The target is a globin domain-containing protein from Marivita.

Target sequence: MLTTPQVELIQNSFTAAVTARDDLVTDFYQTLFLKAPSVRGMFKEDISDQSEKLAAILQLAVQKLGDLEALVGPLHALGAQHVEYGAEPGHYTAVAETLVECLARAVGPDWTEDHAAAWNNAFTFIAQTMLDGADMAAPRQ

Starting nanobody, numbered sequentially along the chain: QVQLQESGGGLVQAGGSLRLSCAVSGITFSSADMYWYRQAPGKQRELVAIIDSDGETDYADSAKGRFTISRDNTKNTVYLQMDNLKPEDTAVYYCNAFRKGLSYWGQGTQVTVSS

All structures and binding outcomes here come from computed predictions of the interface, not from measurements.

## Design 1: N96S

The binder's N96, in CDR3, packs against R105 on a target helix. What does the shorter serine do?

Prediction: The modelled interaction gets weaker, and the complex has no reliable pose. Serine may be too short to reach R105. The starting nanobody remains the baseline.

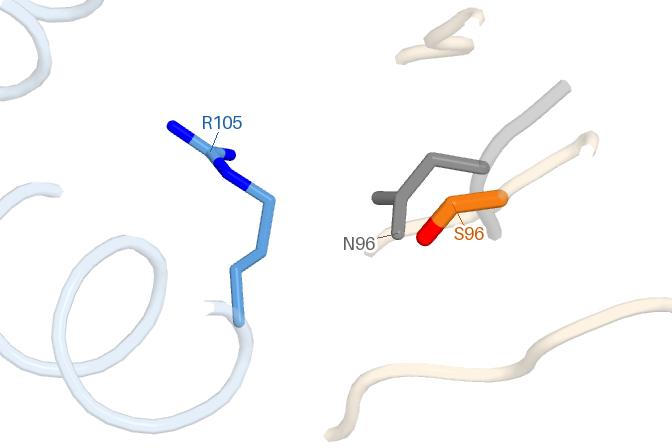
N96S near target R105, with the old side chain gray, the new one orange and the target's residues blue. Here and below, any dashes link polar atoms that lie close in one sampled model; only those that persist from model to model count as bonds in the text.

## Design 2: G101M

The backbone of binder G101, in CDR3, hydrogen-bonds to W111 in a target loop. What happens when it gains a methionine side chain?

Prediction: Computed binding is about the same. The pose is uncertain, so the fate of the hydrogen bond is unknown. The baseline keeps glycine.

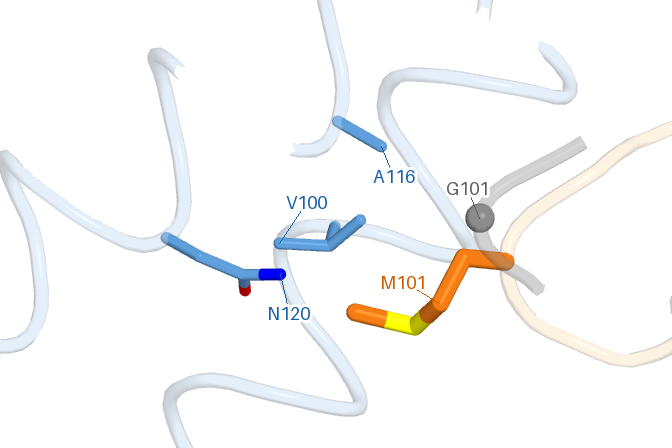
G101M with target V100, A116 and N120.

## Design 3: Y35S

Binder Y35, in CDR1, hydrogen-bonds to target K35 and E101 and packs on E101. Can serine stand in?

Prediction: This is a poorer predicted binder, with no dependable pose. Serine keeps a hydroxyl but probably cannot deliver it to those partners without the ring. Tyrosine stays.

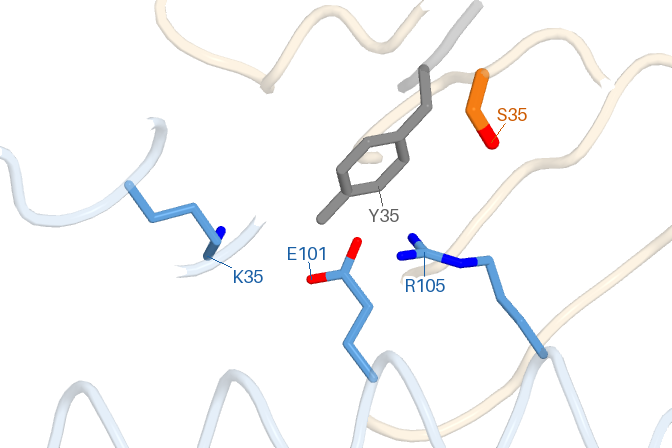
Y35S with target K35, E101 and R105.

## Design 4: L102F

In CDR3, binder L102 lies against target W111, T112 and E113. How does phenylalanine fare there?

Prediction: The predicted effect is negative, and the binder's placement is unresolved. A rigid ring may fit this surface less well than leucine, which is retained.

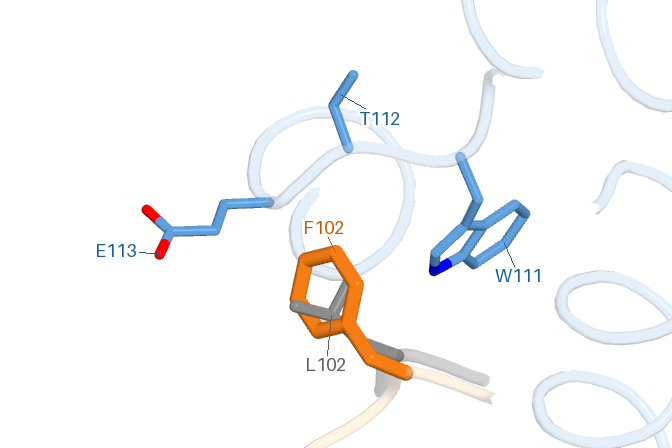
L102F with target W111, T112 and E113.

## Design 5: S103A

Binder S103, also in CDR3, packs on A104 and R105 of a target helix. What follows from removing its hydroxyl?

Prediction: The design is predicted to bind better. Alanine keeps the same partners, although the binder's framework Q44 stops packing on target D23. A methyl group probably suits A104 and the hydrocarbon stem of R105 better than a polar group does. S103A joins the baseline.

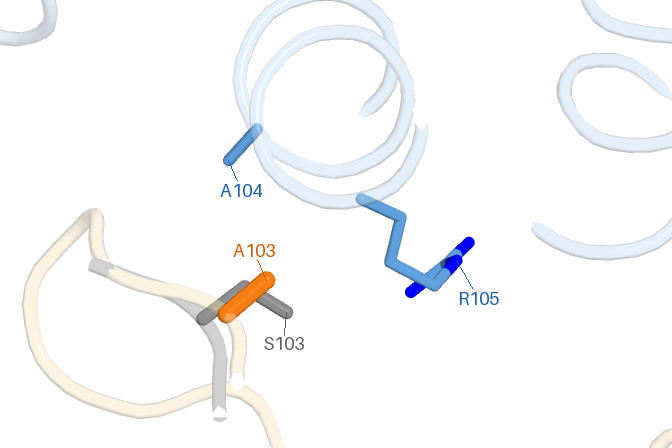
S103A with target A104 and R105.

## Design 6: A103Y

The binder's A103 now rests on target A104 and R105. What if it becomes tyrosine?

Prediction: The modelled interaction gets much weaker, and no trustworthy pose emerges. The ring probably needs more room than the helix leaves. Alanine stays.

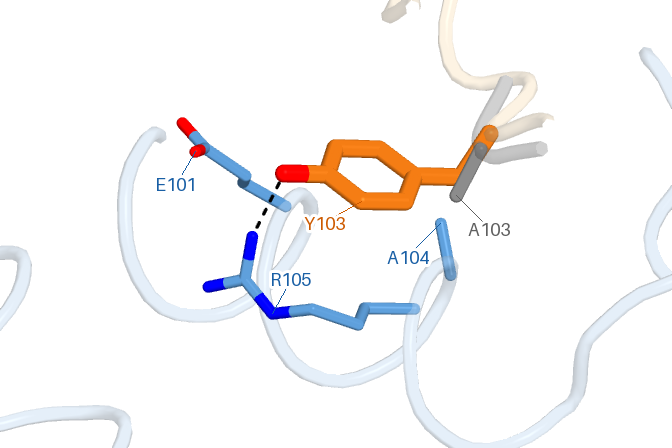
A103Y with target E101, A104 and R105.

## Design 7: Y35A

In the current baseline, binder Y35 hydrogen-bonds to target E101 and R105 and packs on R105. What does alanine do here?

Prediction: The result is a far poorer predicted binder whose position is uncertain. As with serine, a short side chain likely gives up both the packing and the reach needed for hydrogen bonds. The mutation is dropped.

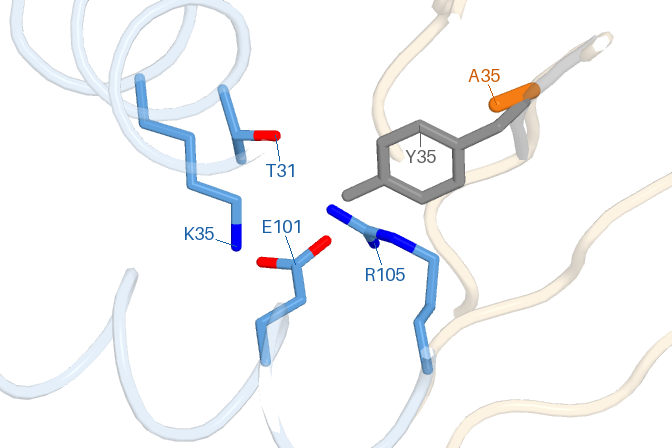
Y35A, laid onto the earlier design's pose, with target T31, K35, E101 and R105.

## Design 8: N96L

Binder N96 still packs on target R105. How does leucine, similar in size but nonpolar, compare?

Prediction: The predicted effect is strongly negative, with no settled pose. Taken with the serine result, this suggests that the site needs both asparagine's reach and its polar amide. The baseline is unchanged.

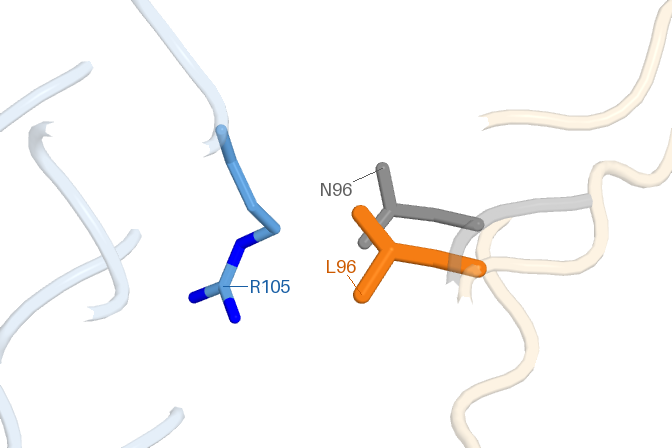
N96L with target R105.

## Design 9: F98Y

Binder F98, in CDR3, packs on target E101 and A104. What does adding a hydroxyl to the ring do?

Prediction: The modelled interaction gets stronger. Y98 packs on E101, no longer on A104, and makes no steady hydrogen bond to the target, so the contacts do not explain the gain. The hydroxyl may simply suit these charged surroundings. F98Y is carried forward.

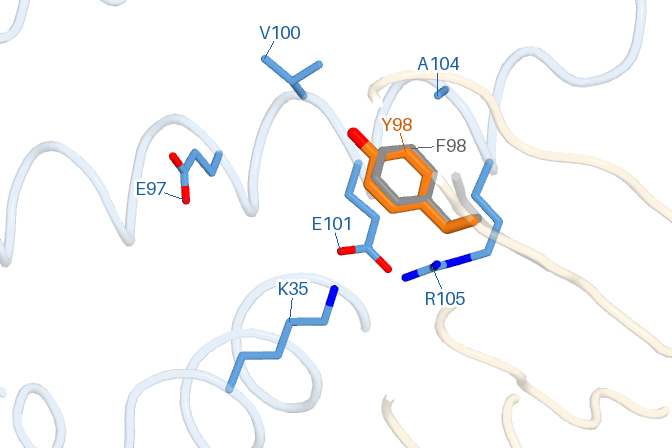
F98Y with target K35, E97, V100, E101, A104 and R105.

## Design 10: R99V

The binder's R99, in CDR3, has no persistent contact with the target. Does replacing it with valine matter?

Prediction: Computed binding is essentially unchanged. Valine also makes no lasting contact, which probably explains the indifference. The baseline keeps arginine.

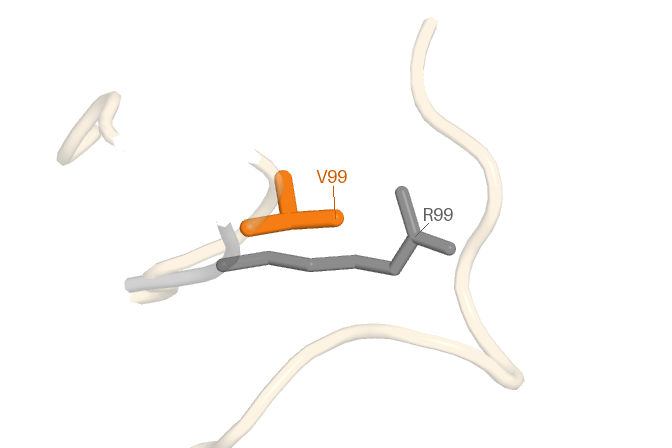
R99V, with no target residue close enough to be drawn.

## Design 11: K100G

Next door, binder K100 likewise lacks a steady partner on the target. What happens with glycine?

Prediction: The predicted effect is neutral. Glycine gains no stable contact, and neither the lost charge nor the added flexibility seems to matter much. Lysine remains.

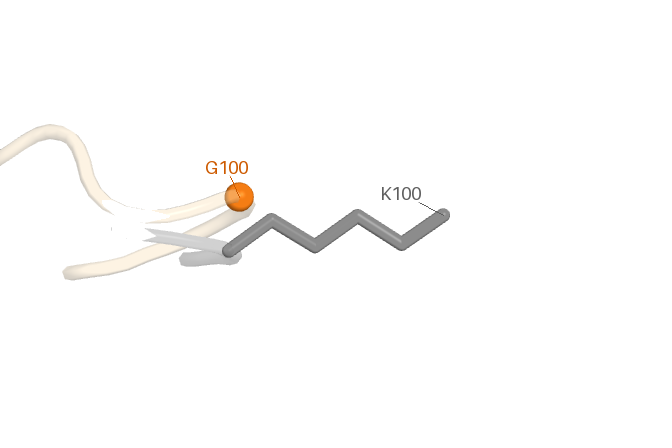
K100G, with no target residue near enough to show.

## Design 12: D58S

Binder D58, in CDR2, packs against L34 on a target helix. How does serine change things?

Prediction: This is a better predicted binder. S58 still packs on L34, so the gain plausibly comes from removing a charge beside a hydrophobic side chain, where it would be poorly solvated. D58S enters the baseline.

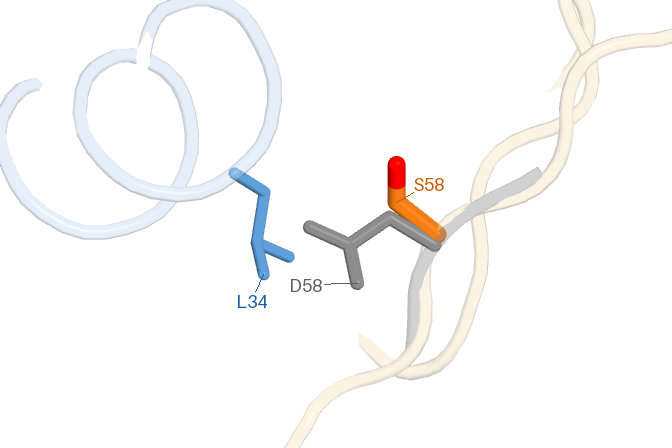
D58S with target L34, the old binder laid onto the new pose.

## Design 13: A103L

Binder A103 continues to sit against target A104 and R105. What is the effect of leucine?

Prediction: The design is predicted to bind much worse, and its pose is unreliable. Leucine is nonpolar like alanine but bulky like tyrosine, so size appears to be the limit here. A103 is kept.

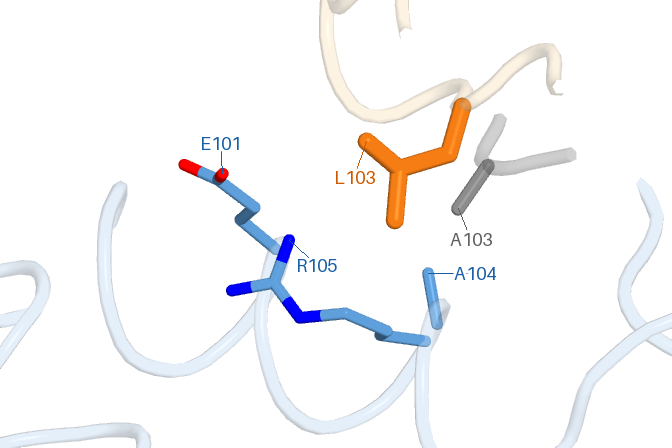
A103L with target E101, A104 and R105.

## Design 14: Y98D

The binder's Y98 packs on target E101. What happens if aspartate takes its place?

Prediction: The modelled interaction gets far weaker, leaving the arrangement in doubt. Aspartate removes the ring and probably brings a repelling negative charge close to E101. Tyrosine stays.

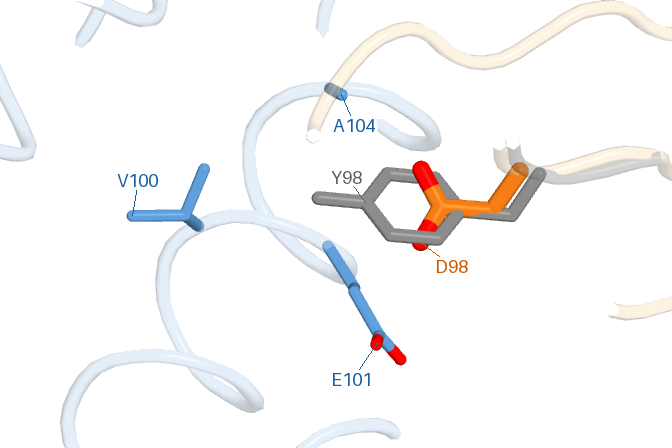
Y98D with target V100, E101 and A104.

## Design 15: Y98H

Can histidine, another aromatic residue, replace binder Y98 against target E101?

Prediction: The predicted effect is negative, though milder than with aspartate. H98 still packs on E101, while binder Y35 gains packing on target E101 and binder L47 on target T31. These contacts do not account for the decline, but the smaller ring may cover the surface less well. The baseline retains Y98.

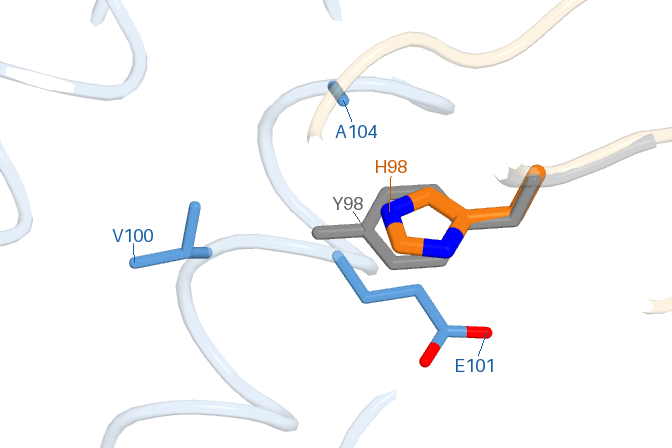
Y98H with target V100, E101 and A104.

## Design 16: D33T

Binder D33, in CDR1, forms a salt bridge with target K35. What does neutral threonine do?

Prediction: Modelled binding stays about level, even though T33 has no steady target contact. The salt bridge apparently adds little, perhaps because water competes for both charges. The baseline keeps D33.

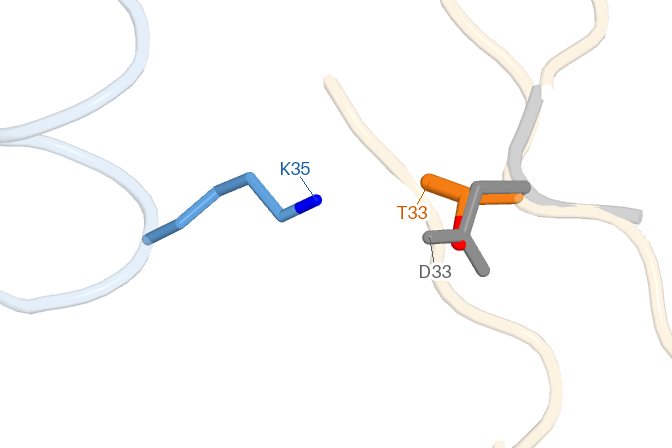
D33T with target K35.

## What the target wants

The best design carries S103A, F98Y and D58S, and is predicted to bind far better than the start, with a confidently modelled interface.

Final sequence: QVQLQESGGGLVQAGGSLRLSCAVSGITFSSADMYWYRQAPGKQRELVAIIDSDGETSYADSAKGRFTISRDNTKNTVYLQMDNLKPEDTAVYYCNAYRKGLAYWGQGTQVTVSS

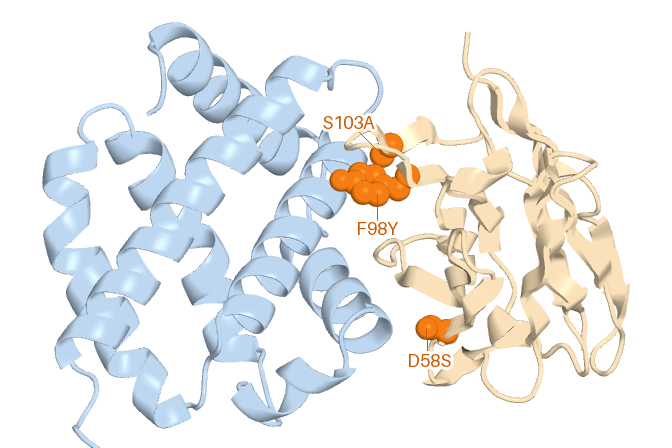
The final complex, with the target pale blue, the binder pale orange and the side chains that differ from the start as orange spheres.

The predictions favor a close fit to the target helix bearing E101, A104 and R105. On the binder, they favor tyrosine at 35 for long-reaching hydrogen bonds, asparagine at 96 against R105, tyrosine at 98 against E101, and a small nonpolar alanine at 103. Leucine is preferred to phenylalanine at 102, and neutral serine to aspartate at 58, beside target L34.

Untested binder residues complete the modelled interface. Y37 hydrogen-bonds to target D27 and R105, W105 packs on R105, L47 and I50 cover L34, and Q44 and R45 engage the loop around D22 and D23. Binder positions 33, 99 and 100 tolerate the mutations tried, as does 101, with less certainty about the pose.

The predictions argue against bulk at 103, short side chains at 35, serine or leucine at 96, and a smaller ring or, especially, a negative charge at 98.